# A nanobody interface with an HCP-like protein

The target was an HCP-like protein from Glomeraceae: MASYSENISYYSSLIGYFYQHGIGCEIDGNKALEIFSDYAENGDNVSQYHLGNCYHNGGFNIKQDYNMAIEWYLKSSEGGNIKAMYKLGYCCDHGCGVTKDEKKAFELYLKSAEGGYKHAIKNVGVRYFNGQGTLKDENKAFEWHLRAAKKGHSTSQYFVANHYFYLDEEIAFYWVRKAAINGNIDAQFELAEYYLNNSINKDEKKAFKWYLRLANNYEYRAIYSVAKCYRDGIGIDKNLELSAIWFKKYIGEKDSFALNDFLNCSGYYSL

The starting nanobody, numbered sequentially along its chain: QVQLVESGGGLVQPGRSLRLSCAASGYISDSALWAWYRQAPGKQRELVASIFMYGYTKYADSVKGRFTISRDNGKNTVYLQMNSLKPEDTAVYYCNVPFGDYWGQGTQVTVSS

This is the structural model for those sequences.
């Protein structure tokens, strides 16, 4: 047995992960499985988690086996691994190697969330709202979504923004901005609209920058908005050539009449 | 540019029901916040109901238990089911997508005997 150091649990999981994903070596699912199995059998809960994943996902040279995945997730979870708790909850939720059980799934997701696992925190909020595996509790649902939002979860940040919109618009704006910064597409578009239309916080340059980011990330609505910004000089110097390029992306290059109408400020789009 | 079109208003007797619809002419996210407002003659516009992601809803106290907001993401449409209508519910009803600042033209609801 090659000794890598007295910190074998960390290095064993890392070495197995390298073989699993071909980092610094060729992908070797059998060798990854062997490494995870060796250290998992010696009680390493991180290797037990990875071994569970190997059986859960399958692929390459590893055959999917939900029963084996459950076995190792259970051992890993008993060792305190919060990611394994989440995976076990997922298995209960979807009936992977166990009978589908929403109540058991929720209990496992809650343990994972209490341990700080970000995916579980958001999931618990959703389940409290819907009463999935627990009694419906909208106050607890909001509390868990706020907790996830504070940890930077963009979907929960957008949820919190919508919650506050009619209670305190300034708090709503704070959270929609956070969600947009953290990559929520809906929040990004809505923030751009807010900067364009809000009488207090109007900032056409910021609106254009958000529209352009969205358009470059293939958000169709934003492509039109960028074309309009170049046409009308909104947040950027007027540029009819660039406006035409962006508008052609929006409608396709086949509709010259729609392009001409748009550029002449007719405002009509042939659809 | 998204346009919102309301329908389903009309004249109705007290105690009866109406269902308002609001359809968008463009893309609206499945997670977007939608709202219904109303404005009675001589009064300020007021929020009636809202719906957003995960199906969260809020209602004005004056309509709780009588009105239900719902959405059909496949049809890009939001509904307001108005039961047990009272003369006090008489107003022009507007739908709105707040963050996009999209507003409908309004639909008249009149509750009188």
């Amino acid at each position: 047995m090659a000794s890598y150091s007295e910190n074998i649990s960390y290095y064993s999981s890392l070495i197995g992960y390298f073989y699993q994903h071909g980092i610094g070596c060729e992908i070797d699912g059998n060798k990854a499985l062997e490494i995870f199995s060796d250290y998992a059998e010696n009680g390493d809960n991180v290797s037990q988690y990875h071994l569970g994943n190997c059986y859960h996902n399958g692929g390459f040279n590893i055959k999917q086996d939900y029963n084996m995945a459950i076995e190792w997730y259970l051992k890993s979870s008993e060792g305190g691994n919060i990611k394994a708790m989440y995976k076990l909850g997922y298995c209960c939720d979807h009936g992977c190697g166990v009978t589908k059980d929403e109540k058991k799934a929720f209990e496992l997701y809650l343990k994972s969330a209490e341990g700080g696992y970000k995916h579980a925190i958001k999931n618990v909020g959703v389940r409290y709202f819907n009463g999935q595996g627990t009694l419906k509790d909208e106050n607890k649902a909001f509390e868990w979504h706020l907790r996830a939002a504070k940890k930077g979860h963009s979907t929960s940040q957008y949820f919190v923004a919508n919650h506050y919109f009619y209670l305190d618009e300034e708090i709503a704006f704070y959270w929609v901005r956070k969600a947009a910064i953290n990559g929520n597409i809906d929040a990004q578009f809505e923030l751009a609209e807010y900067y364009l239309n809000n009488s207090i916080n109007k900032d056409e340059k910021k609106a254009f920058k958000w529209y352009l980011r969205l358009a470059n990330n293939y958000e169709y609505r934003a492509i039109y908005s960028v074309a309009k910004c170049y046409r009308d000089g909104i947040g950027i110097d007027k540029n009819l050539e660039l406006s035409a390029i962006w508008f052609k992306k929006y409608i396709g290059e086949k509709d010259s009449f729609a392009l001409n109408d748009f550029l002449n400020c007719s405002g009509y789009y042939s659809l | 540019q998204v346009q919102l079109v309301e329908s389903g208003g009309g004249l109705v007797q007290p105690g009866r029901s109406l269902r308002l619809s609001c359809a968008a002419s463009g893309y609206i996210s499945d997670s977007a916040l939608w709202a219904w407002y109303r404005q009675a003659p001589g009064k300020q516009r007021e929020l009636v109901a809202s719906i957003f992601m995960y199906g969260y809803t809020k209602y004005a106290d004056s309509v709780k238990g009588r009105f239900t907001i719902s959405r059909d993401n496949g049809k890009n449409t939001v509904y307001l089911q108005m039961n047990s209508l009272k003369p006090e519910d008489t107003a022009v009803y507007y739908c709105n997508v707040p963050f996009g600042d999209y507003w409908g033209q309004g639909t008249q609801v009149t509750v009188s005997s």

Every structure and binding outcome described here was predicted by computation, not measured.

## CDR3 beside the target's N197 and F165

In round 1, D to N at position 101 of the binder was expected to improve binding, and it gave the new running best. The aspartate had only grazed target N197, whereas the asparagine rested against it. Hydrogen bonds also appeared from the binder's G100 backbone to target N197 and from binder Y27 to target R221. A neutral amide may have settled against N197 more easily than a charged group.

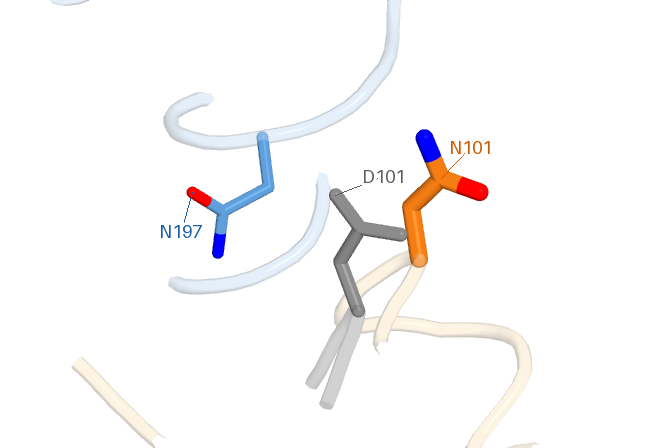
D to N at position 101 beside target N197, with the old side chain gray, the new one orange and the target blue. Throughout, dashed lines are the polar contacts of just the one model drawn; the text counts only contacts that most of the models share.

In round 2, P to V at position 98 was predicted to be harmful to binding. Proline had touched target F165 and Y166, but valine reached only F165, which binder L33 no longer contacted. Proline's rigid ring probably helped shape the loop against both aromatic residues.

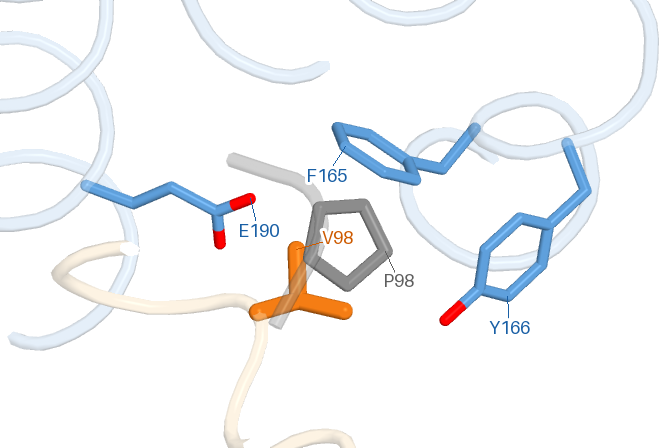
P to V at position 98, with target F165, Y166 and E190.

Round 3's binder, with F to L at position 99, underperformed the running best in the predictions. Phenylalanine had lain against a nonpolar patch formed by target A161, F165 and V176. Leucine met target Y158 and E190 instead, suggesting that a smaller, branched side chain fitted the patch poorly.

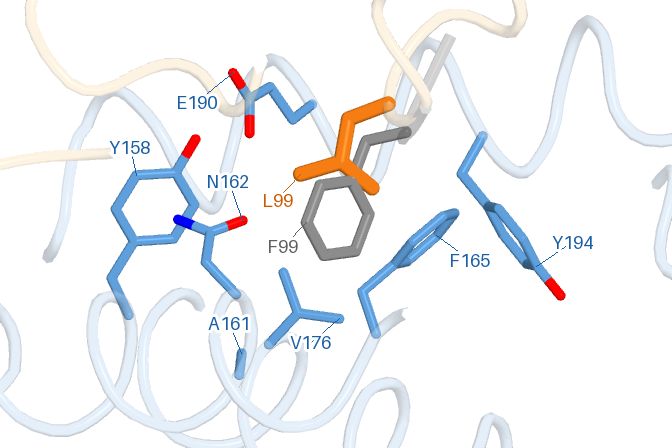
F to L at position 99, with target residues including Y158, F165, V176 and E190.

## Aromatic side chains in CDR2 and CDR3

In round 4, Y to L at position 54 was expected to weaken binding greatly. The tyrosine had spanned target K122, V126, H145 and F159, perhaps too broad a surface for leucine. The variant could not be placed reliably on the target, so its contacts were unknown.

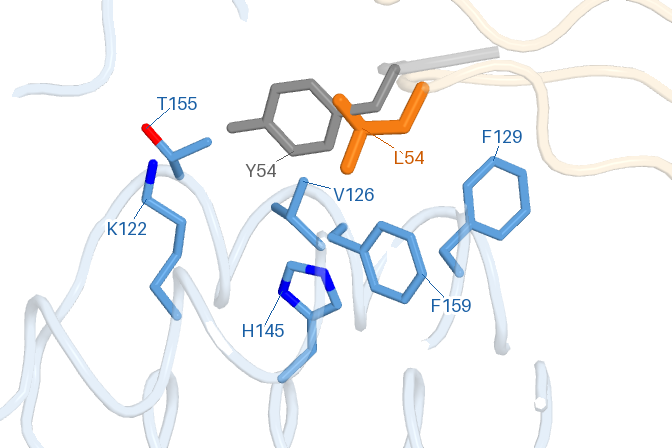
Y to L at position 54, with target residues including K122, V126, H145 and F159.

For predicted binding, round 5's F to Y at position 99 was essentially inconsequential, and the running best kept phenylalanine. Tyrosine retained target F165 and V176 while exchanging A161 for E190, so the shared ring seemed to do most of the work. Binder Y27 lost its hydrogen bond to target R221 at no evident net cost.

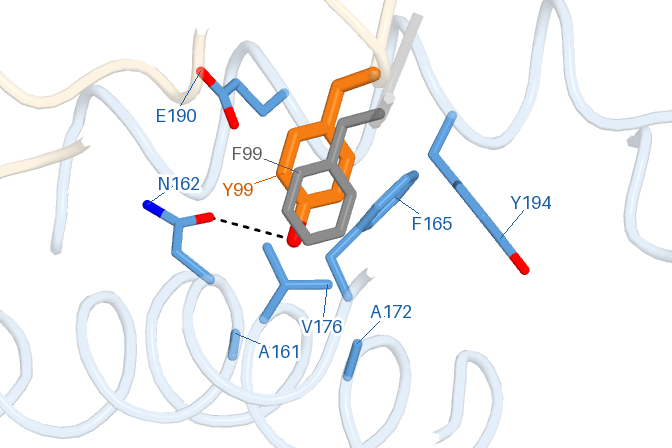
F to Y at position 99, with target residues including A161, F165, V176 and E190.

In round 6, the binder with F to K at position 99 was predicted to fall far short of the running best. No dependable pose emerged. Although the target's acidic E190 lay nearby, a flexible, charged chain was presumably a poor substitute for a ring on the nonpolar patch.

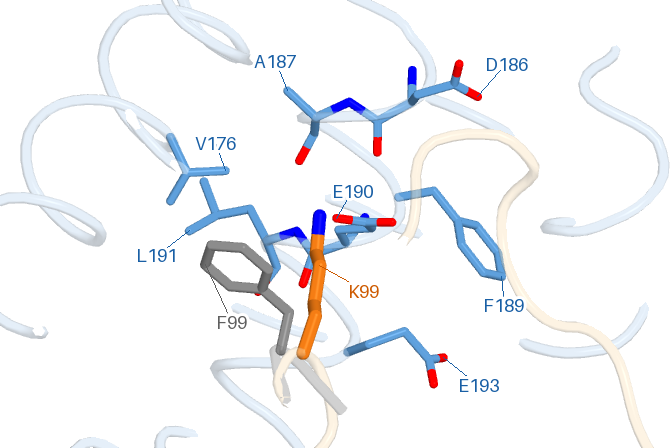
F to K at position 99, laid onto the earlier design's pose near target V176, D186, E190 and E193.

Round 7's F to H at position 99 was expected to weaken binding sharply, again leaving the pose uncertain. Histidine is aromatic, but smaller and more polar than phenylalanine. Together, the replacements here suggested a need for a six-membered carbon ring.

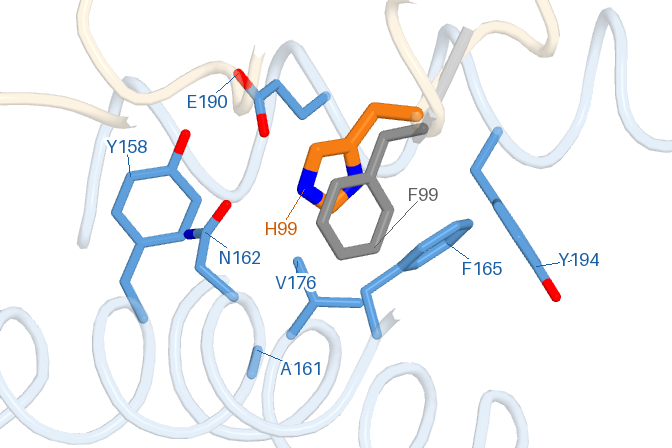
F to H at position 99, laid onto the earlier design's pose near target A161, F165 and V176.

## CDR1 beside the target's Y166 and D186

In round 8, L to I at position 33 was very harmful to predicted binding. Leucine had nestled against target F165 and Y166, while the variant yielded no trustworthy complex. The two side chains are equal in size and similarly hydrophobic, so isoleucine's branch next to the backbone was the likely problem.

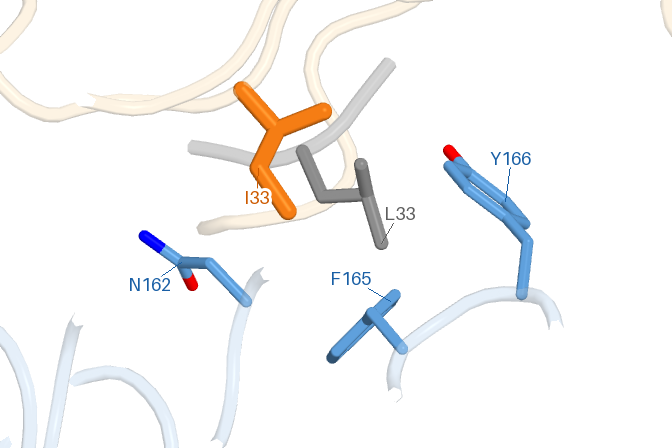
L to I at position 33, with target N162, F165 and Y166.

Round 9's binder, with S to Y at position 29, was predicted to underperform the running best. Serine had hydrogen-bonded to target D186. Tyrosine bonded to target E190 instead and touched D186 and F189, while binder Y54 and N101 lost contact with target F159 and N197, respectively. The bulkier residue may have gained local contacts by disturbing the fit elsewhere.

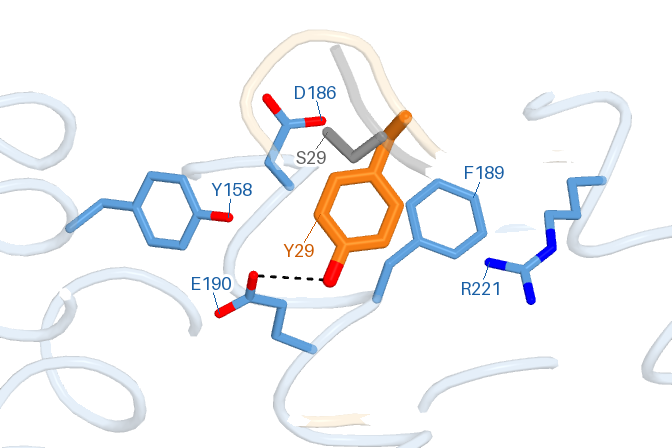
S to Y at position 29, with target residues including D186, F189 and E190.

In round 10, A to G at position 35 was expected to improve binding, and it joined N101 in the running best. Both residues merely brushed target Y166, so their own contacts did not explain the gain. Elsewhere, binder N96 formed a hydrogen bond to that tyrosine, binder F52 regained contact with target H163, and the backbones of binder F99 and target Y194 became hydrogen-bonded. Removing a methyl group possibly let the neighbors settle.

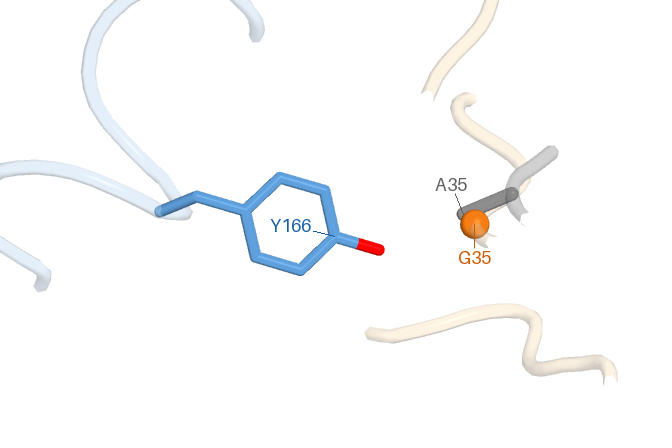
A to G at position 35, with target Y166.

For modelled binding, round 11's L to F at position 33 was severely damaging. Leucine now contacted target N162, F165 and Y166, whereas the variant had no reliable placement. A phenyl ring may have been too bulky for that space.

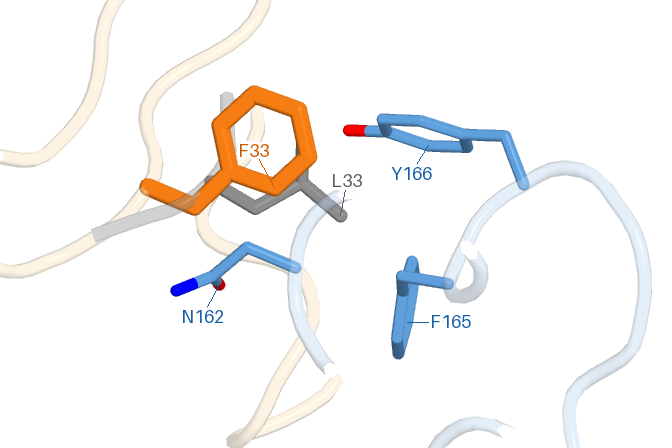
L to F at position 33, with target N162, F165 and Y166.

Round 12 repeated L to I at position 33, now alongside G35, and this binder was predicted to trail the running best by a wide margin. Its pose was again unresolved. The nearby glycine apparently did not relax the preference for leucine's shape against target F165 and Y166.

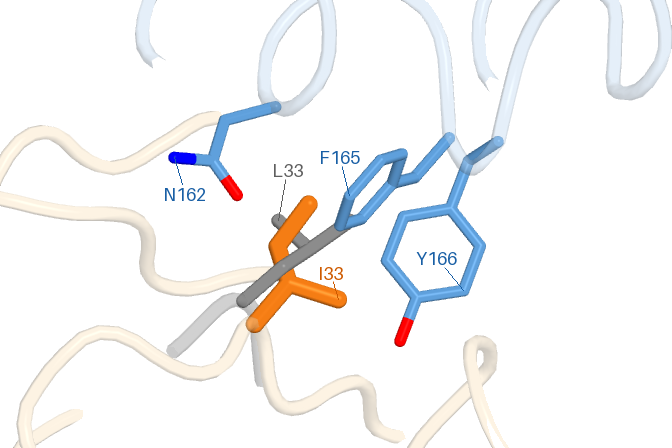
L to I at position 33, shown among target N162, F165 and Y166.

## CDR2 and the base of CDR3

In round 13, Y to D at position 56 was expected to weaken binding drastically. Tyrosine had leaned on target F129, A141 and F159 while hydrogen-bonding to target H145 and the backbone of G125. Short, charged aspartate probably supplied neither the surface nor the reach, though no credible pose was available to confirm this.

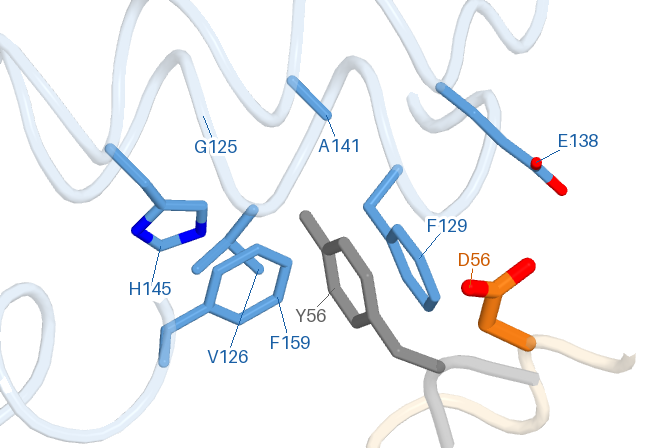
Y to D at position 56, with target residues including G125, F129, H145 and F159.

In round 14, F to Q at position 52 was highly beneficial for predicted binding and was carried into the running best. Phenylalanine had touched target F159, N162 and H163. Glutamine kept F159 and N162 and added a hydrogen bond to the F159 backbone, which a phenyl ring cannot make. New hydrogen bonds also linked binder Y27 to target D186 and the binder's S31 backbone to target N162, although the backbone bond to target Y194 disappeared. A flexible amide seemed to suit this partly polar site.

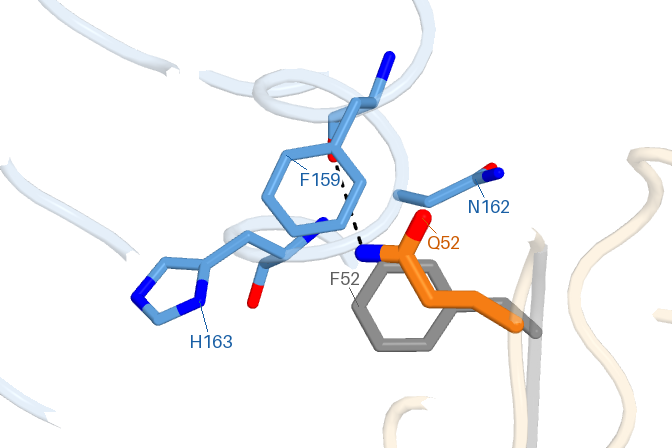
F to Q at position 52, with target F159, N162 and H163.

Round 15's binder, with Y to E at position 102, was predicted to bind less well than the running best. Tyrosine had hydrogen-bonded to target E193 and N197, but glutamate made no lasting contact, perhaps because the like charge of E193 repelled it. Binder Y27 and S29 also lost interactions with target D186.

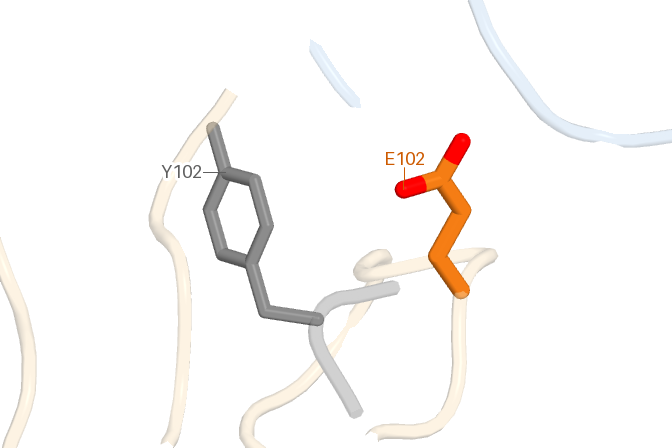
Y to E at position 102, with the old binder laid onto the new pose and no target residue near enough to draw.

## The interface as a whole

The overall best design combined D to N at position 101, A to G at position 35 and F to Q at position 52, and was predicted to bind far better than the starting nanobody.

Its sequence was: QVQLVESGGGLVQPGRSLRLSCAASGYISDSALWGWYRQAPGKQRELVASIQMYGYTKYADSVKGRFTISRDNGKNTVYLQMNSLKPEDTAVYYCNVPFGNYWGQGTQVTVSS

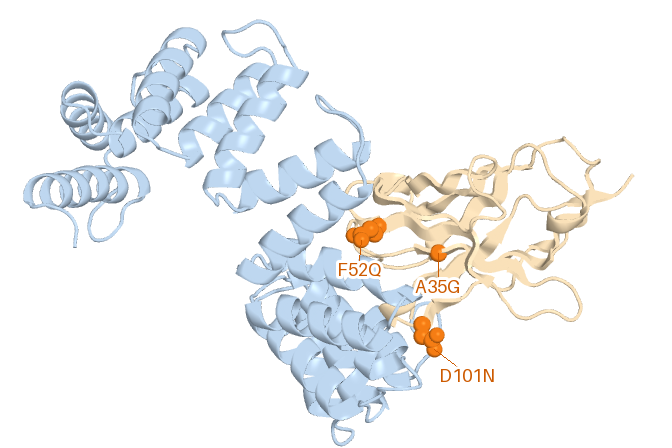
The final complex, with the target pale blue, the binder pale orange and the side chains that differ from the start as orange spheres.

The predictions favored a binder that covered the target's helices with closely fitting hydrophobic and aromatic side chains. On the binder, that meant leucine at 33 and proline at 98 against target F165 and Y166, phenylalanine or tyrosine at 99 against target F165 and V176, and tyrosines at 54 and 56 around target H145 and F159.

Around that core, they favored neutral hydrogen-bonding residues (glutamine at 52, asparagine at 101 and tyrosine at 102) and small ones (serine at 29 and glycine at 35). They disfavored extra bulk at 29, altered shape at 33 or 98, smaller side chains at 54 or 99, and the charged replacements tried for the rings at 56, 99 and 102.